The target is aspartate ammonia-lyase from Streptomyces, possibly a single domain of it.

Target sequence: MENSIGLVTALNPHIGYTAATDIAKEALATGRGVAELVLEKGLLPAERLQQLLRPEVLAGSGALRS

Starting antibody Fv, numbered sequentially along each chain: VH: EVKLEESGGGLVQPGGSLKLSCAASGFTVDDYNMSWVRQTPDKRLELVAATFYQLNVTYYPDSVKGRFTISRDRAKNTLYLQMSSLKSEDTAMYYCTRARSSTDAFFQYWGQGTLVTVSA VL: DIVMTQSQKFMSTSVGDRVTVTCKASQNIEKFLAWYQQKPGQSPKGLIYSATSRLSGVPDRFIGSGSGTDFTLTISNVQSGDLAEYFCQQLFGIPLTFGAGTKLELK

Modelled complex:
Amino acid sequence: MENSIGLVTALNPHIGYTAATDIAKEALATGRGVAELVLEKGLLPAERLQQLLRPEVLAGSGALRS
Amino acid sequence: EVKLEESGGGLVQPGGSLKLSCAASGFTVDDYNMSWVRQTPDKRLELVAATFYQLNVTYYPDSVKGRFTISRDRAKNTLYLQMSSLKSEDTAMYYCTRARSSTDAFFQYWGQGTLVTVSA
Amino acid sequence: DIVMTQSQKFMSTSVGDRVTVTCKASQNIEKFLAWYQQKPGQSPKGLIYSATSRLSGVPDRFIGSGSGTDFTLTISNVQSGDLAEYFCQQLFGIPLTFGAGTKLELK
């Protein structure tokens, strides 16, 4: 995963713009990973998050190459 | 057949350290979410470390954060739990677990456990 | 943290009975709930995932139900081998917390 902003873009439809923006700000400020923060805040179950962040799903959205 | 075998438990004084091992067979440790779950003498269960492999996330609850470290050795196909600054409340049976599938966090498979006793 | 409450610590039953073990989550966890069985002297063993899905080898007399906050594990035609402790665990958010357990005992 090379781009935290791309991950946040992929998450917007699932957690909403406000939550995604807050995650992006915290990730940038703290250096913590987006996935870690989503799980910590209880925004998505781990299983669902893993599905959304699979390379083939992200490549289809244009969000990430990993 | 999926098999998990824990070792490394024992009696240790408060403030001490132990490293638990979980030898895995039937699968590759890098391919599944794995965890350590402890059961205290009152039978309560607590997940004390987990790897969410595909998310590249390692999780610890506040009760052990900073004291416990989960790691793995791909060549030996072994999961570890390094425990330091042990307290009496860490006394428990420690189980190594693996998720049901490569994509979920339901920890279906459990080893037989290794006992850690922290006592003066 | 999501608190999982199993309000009954002990339940007494007889072979052939039908018993229902309950588990309540402090917030909506959808169907991200698992049930485990632990027989005396053994490690826990998974029974049910996703609230209702039995693992292979689990008899169909074990029935999980519920979603949201209220979940049950119903055991019909109880056998002596079912006398064990039963734990629920939520798999919705970290920490992935367990209920305190319900021990099923023979009358």

All structures here are computed, and whether a change helps or harms binding is a prediction that no measurement has confirmed.

What does VH T103D do in CDR-H3? The predicted effect is neutral. VH Thr103 makes a backbone hydrogen bond to target Gln50, whereas the aspartate rests against target Arg54 and forms a salt bridge with it. One polar contact seems to pay for the other, and the starting design remains the template.

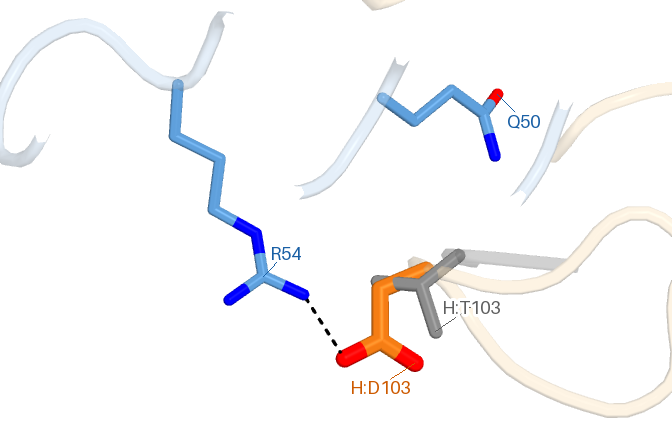
VH T103D near target Gln50 and Arg54, with the old side chain gray, the new one orange and target residues blue. Throughout, dashed lines are the polar contacts of just the one model drawn; a bond that most other predictions lack is treated as absent in the text.

How does VH S102D + T103D fare together with VL F32Y + I94V? The predicted effect is positive, and this candidate becomes the template. VH Asp103 again pairs with target Arg54, while position 102 has no lasting contact before or after. VL Tyr32 keeps the phenylalanine's contact with target Pro45, adds one with Glu47 and hydrogen-bonds to Arg48. The smaller VL Val94 holds target Leu39 but lets go of Glu40, and VH Leu55 loses target Leu39. The tyrosine's hydroxyl is a plausible contributor, but no substitution can be credited alone.

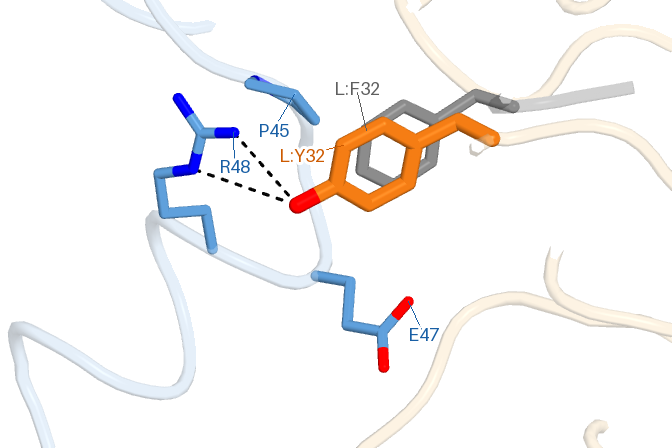
VL F32Y beside target Pro45, Glu47 and Arg48.

What happens with VL Y32V in CDR-L1? The predicted effect is strongly negative. Valine has neither the broad ring that lies against target Pro45 and Glu47 nor the hydroxyl that reaches Arg48, and it is probably too short to fill the space. The candidate cannot be placed reliably on the target.

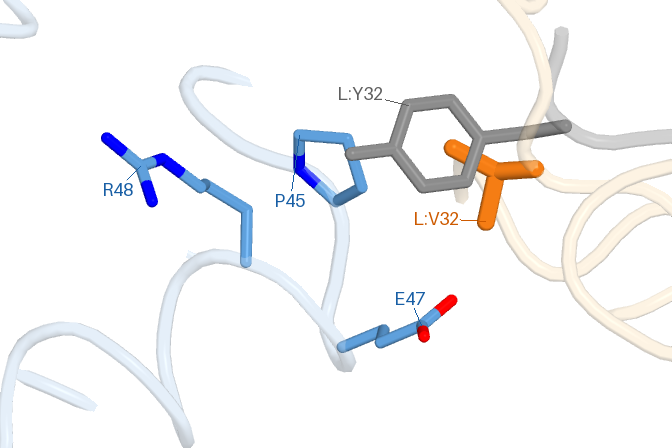
VL Y32V with target Pro45, Glu47 and Arg48.

What comes of VH N33T + F52V with VL E30G + Y32W? The predicted effect is again strongly negative. In the template, VH Asn33 hydrogen-bonds to target Gln50, VH Phe52 covers target Leu39 and Ala46, and VL Glu30 forms a salt bridge with target Arg48. All are shortened, while a bulkier ring replaces VL Tyr32. No dependable complex emerges, and the blame cannot be divided.

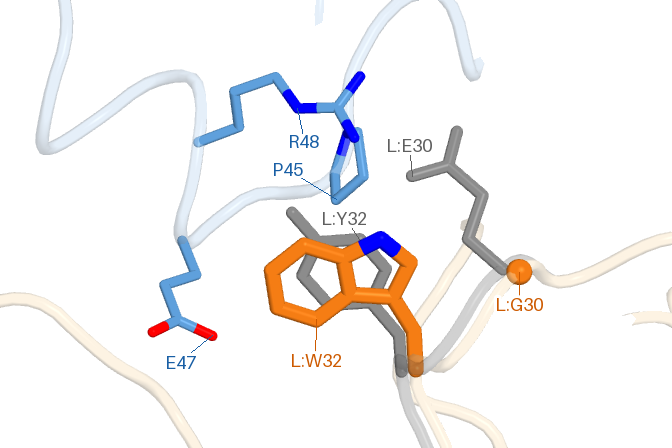
VL Y32W + E30G laid onto the template's pose, near target Pro45, Glu47 and Arg48.

And a pair of serines, VH A105S with VL F92S? Their predicted effect is negative. VH Ala105 only grazes target Ala46, while VL Phe92 lies against target Pro45. Hydroxyl groups may be poorly suited to these nonpolar neighbors, but the candidate's position on the target is uncertain, and either substitution could be responsible.

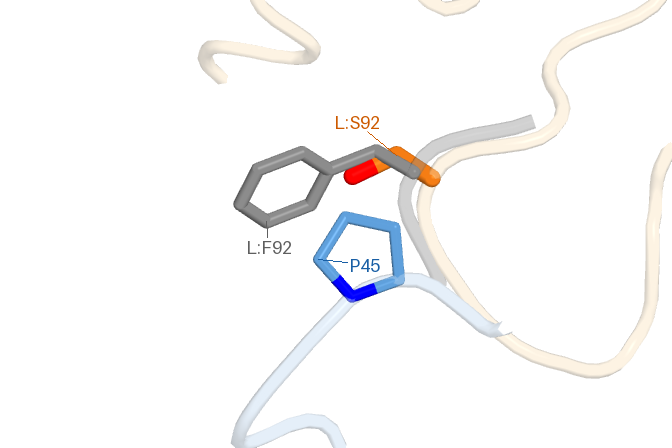
VL F92S next to target Pro45.

What follows from VL G93K in CDR-L3? The predicted effect is positive, so the lysine joins the template. The glycine has no stable contact, whereas the long lysine side chain reaches Gly42 in a target loop. That added surface may explain the gain, even though VL Tyr32 loses touch with target Glu47. No salt bridge to the lysine appears.

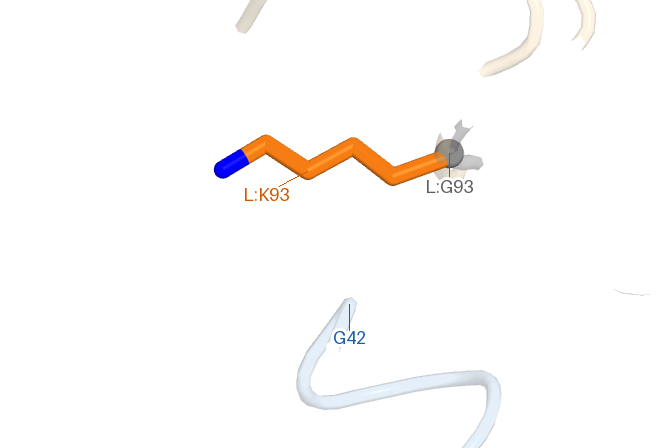
VL G93K and target Gly42.

How does the neighboring position respond to VL V94K? Here the predicted effect is strongly negative. In the current template, VL Val94 nestles against Leu39 and Glu40 on a target helix. A lysine might seem a natural partner for that glutamate, yet no credible binding arrangement is found. The position probably needs a compact nonpolar group against the leucine.

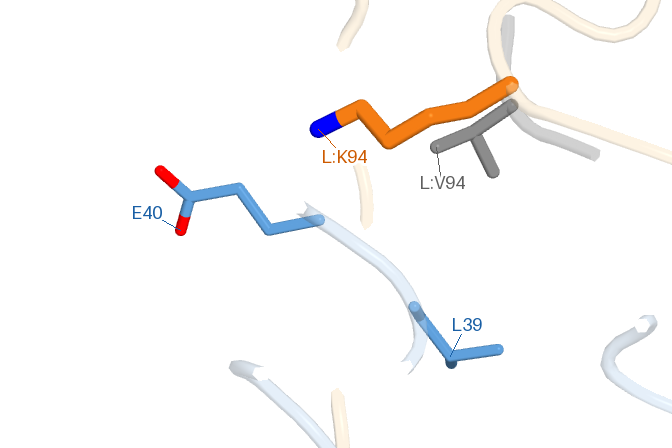
VL V94K beside target Leu39 and Glu40.

What does VL Y32R bring? It has a large negative predicted effect. The tyrosine now lies against target Pro45 and Arg48 and hydrogen-bonds to the latter. Arginine removes the ring and would put a positive charge near another, which could be why this candidate finds no settled position.

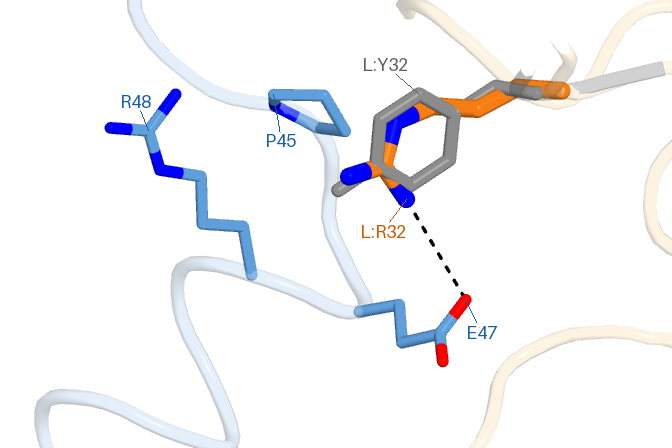
VL Y32R among target Pro45, Glu47 and Arg48.

What about VH F52D with VL Y32F? The predicted effect is heavily negative, and the complex is poorly defined. VL Phe32 gives up the hydrogen bond to target Arg48, but the starting design has that same residue and still docks. Suspicion therefore falls more on VH Asp52, which puts a charge where a ring covered target Leu39 and Ala46, although it is not tested alone.

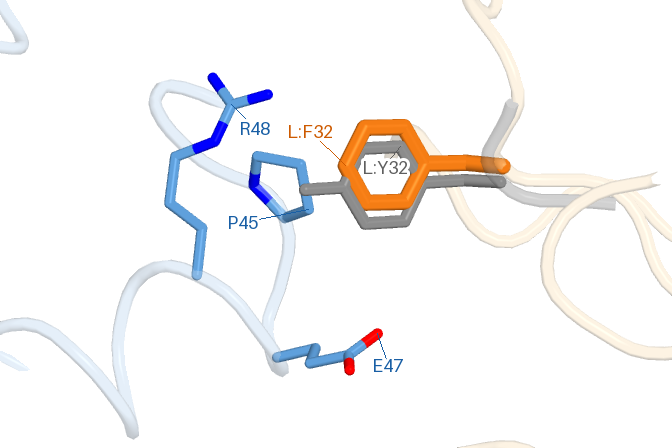
VL Y32F laid onto the template's pose, with target Pro45, Glu47 and Arg48.

How do VH F52N + L55T + D104E and VL F92W work out? Together they have a strongly negative predicted effect. VH Phe52 and Leu55 cover a largely nonpolar target patch that includes Ala35, Leu39, Ala46 and Leu49, and both become smaller and more polar. The other substitutions enlarge the side chains facing target Glu47 and Pro45. Lost hydrophobic packing is a likely cause, but there is no trustworthy model of the complex to confirm it.

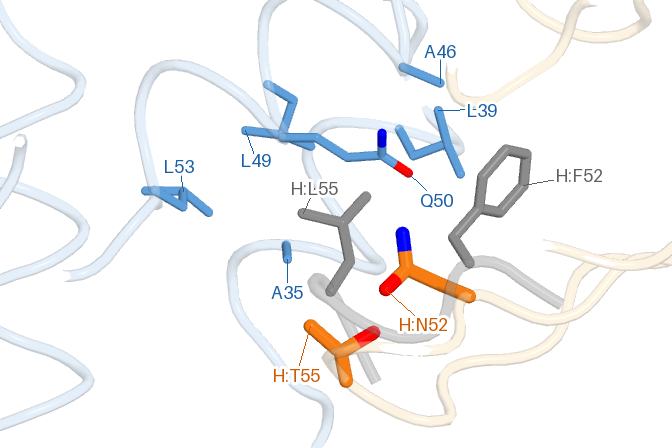
VH L55T + F52N laid onto the template's pose, near target Ala35, Leu39, Ala46, Leu49, Gln50 and Leu53.

What is the result of VH Y53P in CDR-H2? The predicted effect is positive, and the proline is carried forward. Neither residue makes steady contact with the target, but the adjacent VH Gln54 gains packing against target Gln50 and a hydrogen bond to its backbone. Meanwhile VH Asp103 loses a backbone hydrogen bond to that same target residue, and VL Glu30 loses its salt bridge with target Arg48. Proline restricts the backbone, so it may help by holding the loop in a useful shape.

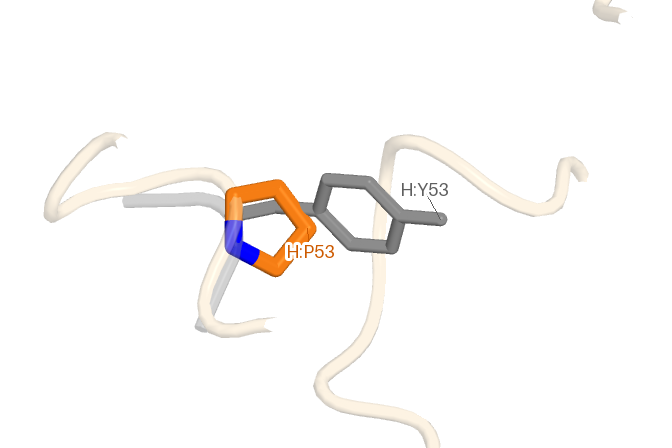
VH Y53P, with no target residue close enough to be drawn.

What does VL F92A change? The predicted effect is about nil, and the template keeps its phenylalanine. The ring lies against target Pro45, whereas alanine merely brushes Leu44 and Pro45. The ring thus appears dispensable here, which suggests that its removal alone does not explain the earlier result with the serines.

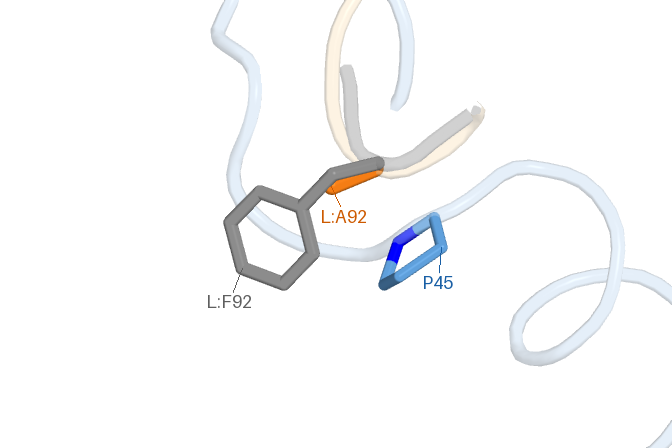
VL F92A near target Pro45.

How is VH L55F received? Its predicted effect is sharply negative. Phenylalanine keeps the leucine's contacts with target Ala35, Leu49 and Gln50 and adds Leu53, while VH Val57 loses target Ala35. These contacts do not account for so large a drop. The rigid ring may fit the space between the target's helices less well than leucine does.

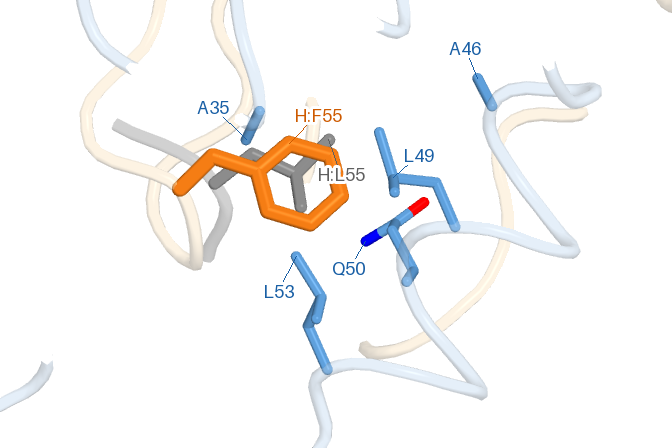
VH L55F with target Ala35, Ala46, Leu49, Gln50 and Leu53.

Where do VH F52D + D103E and VL Y32F + V94Y lead? The predicted effect is strongly negative, with no convincing complex. The candidate repeats an unfavorable pair, lengthens the acid that meets target Arg54, and puts a large ring where VL Val94 fits against target Leu39 and Glu40. Because the repeated pair could explain the outcome, little is learned about the other two substitutions.

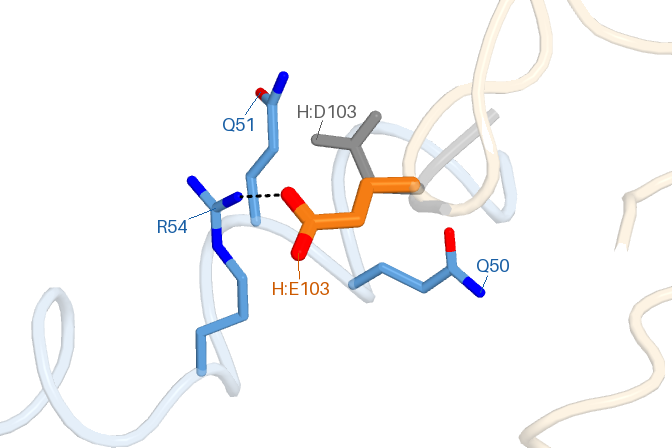
VH D103E beside target Gln50, Gln51 and Arg54.

What happens on making VH Q54L? The predicted effect is essentially neutral, so the template stands. Leucine still leans on target Gln50 but cannot make the glutamine's hydrogen bonds to it. Elsewhere, VH Asp102 gains a salt bridge with target Arg54, and VH Asp103 recovers its backbone hydrogen bond to target Gln50. These changes may offset each other.

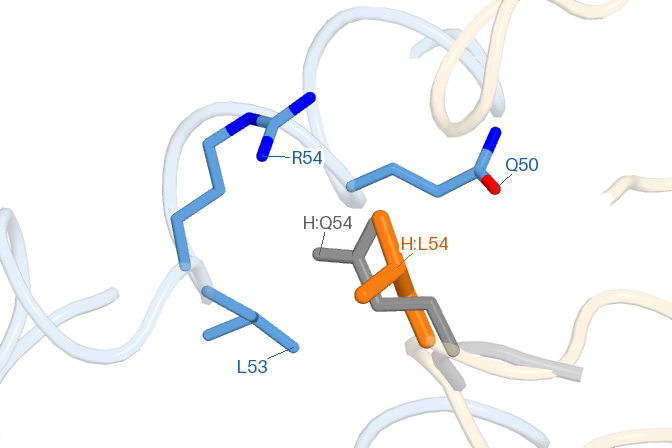
VH Q54L near target Gln50, Leu53 and Arg54.

How does VH D104Y compare with the template? The predicted effect is negative. Both aspartate and tyrosine lie against target Glu47, so the contacts offer no explanation. Removing an acid next to another acid might be expected to help, but the larger ring finds no new partner and may disturb CDR-H3.

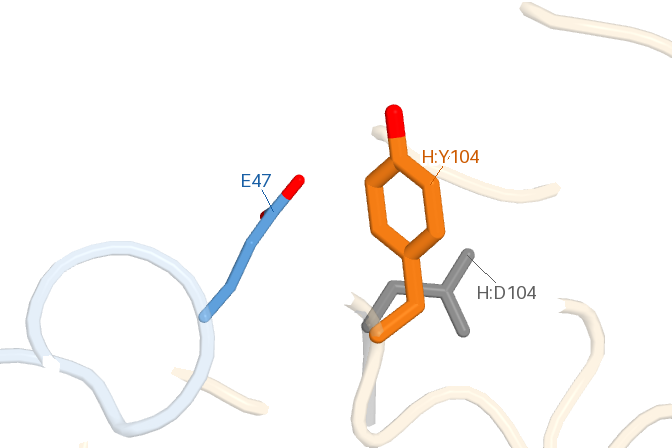
VH D104Y and target Glu47.

What if VH V57L accompanies VL Y32R? The predicted effect is once more strongly negative, and the docking is unreliable. VH Val57 sits against target Ala35 and Glu36, where leucine would need more room, and VL Tyr32 lies on target Pro45. Since the arginine was very unfavorable by itself in an earlier template, the leucine cannot be judged separately.

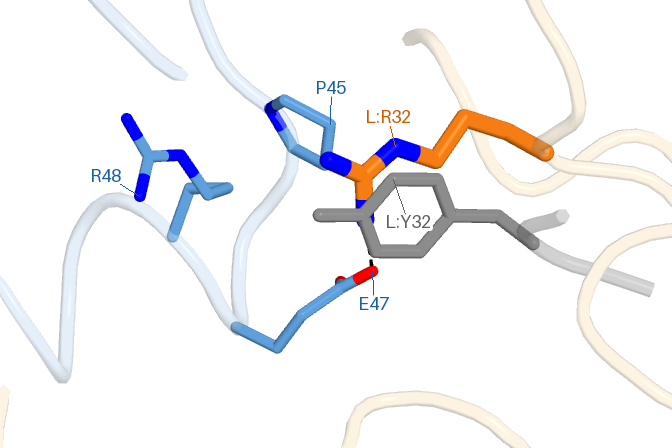
VL Y32R shown with target Pro45, Glu47 and Arg48.

What does VH Q54I with VL L96F produce? The predicted effect is positive, and both substitutions are kept. VH Ile54 gives up hydrogen bonding to target Gln50 but packs against both Gln50 and Arg54. VL Phe96 reaches target Ala46, where the leucine had no regular contact, as VH Phe52 withdraws from that alanine. VH Leu55 regains target Leu39, VH Tyr59 meets target Glu40, and VH Asp102 forms a salt bridge with target Arg54. Broader packing probably helps, though the share of each substitution is unknown.

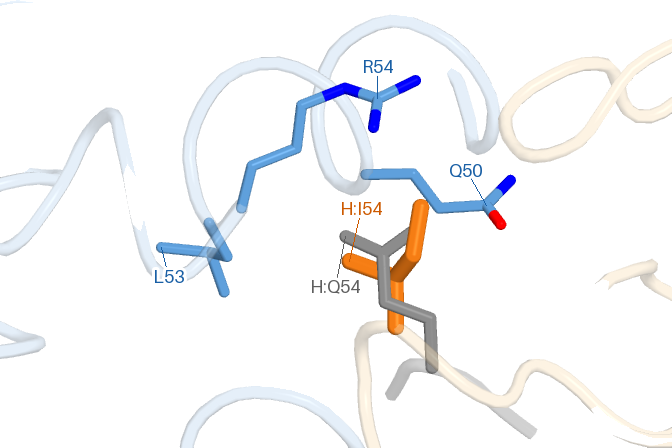
VH Q54I beside target Gln50, Leu53 and Arg54.

That candidate is the best overall, carrying VH Y53P + Q54I + S102D + T103D and VL F32Y + G93K + I94V + L96F. Its predicted binding is far better than that of the starting design, with moderate confidence in the modelled interface.

Final sequence: VH: EVKLEESGGGLVQPGGSLKLSCAASGFTVDDYNMSWVRQTPDKRLELVAATFPILNVTYYPDSVKGRFTISRDRAKNTLYLQMSSLKSEDTAMYYCTRARSDDDAFFQYWGQGTLVTVSA VL: DIVMTQSQKFMSTSVGDRVTVTCKASQNIEKYLAWYQQKPGQSPKGLIYSATSRLSGVPDRFIGSGSGTDFTLTISNVQSGDLAEYFCQQLFKVPFTFGAGTKLELK

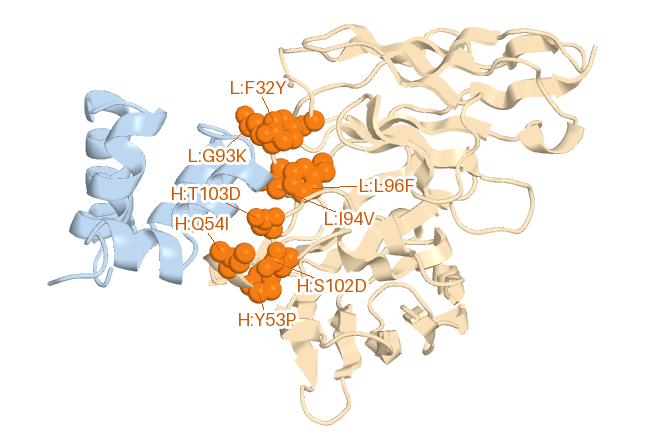
The whole final complex, with the target pale blue, the binder pale orange and side chains that differ from the start as orange spheres.

The predictions favor a binder that covers the target's nonpolar patch around Ala35, Leu39, Ala46 and Leu49 with well-fitted hydrophobic side chains: VH Phe52, Leu55 and Val57, and VL Val94 and Phe96. They also favor tyrosine at VL 32 against target Pro45, the reach of lysine at VL 93 toward target Lys41 and Gly42, and proline at VH 53 to support CDR-H2.

Around that core, the best design sets acids against the target's arginines, with VH Asp102 and Asp103 at Arg54 and VL Glu30 at Arg48, although VH Asp103 also sits near the like charge of target Glu47. Target Gln50 receives a hydrogen bond from VH Asn33 and packing from VH Ile54. VH 54 accepts polar or aliphatic residues, and VL 92 tolerates alanine.

The predictions argue against valine or arginine at VL 32, lysine at VL 94, phenylalanine at VH 55 and tyrosine at VH 104. Small or polar replacements for VH Phe52 also look risky, though they appear only in combinations. On this target, fit seems to matter more than added bulk or a nearby opposite charge.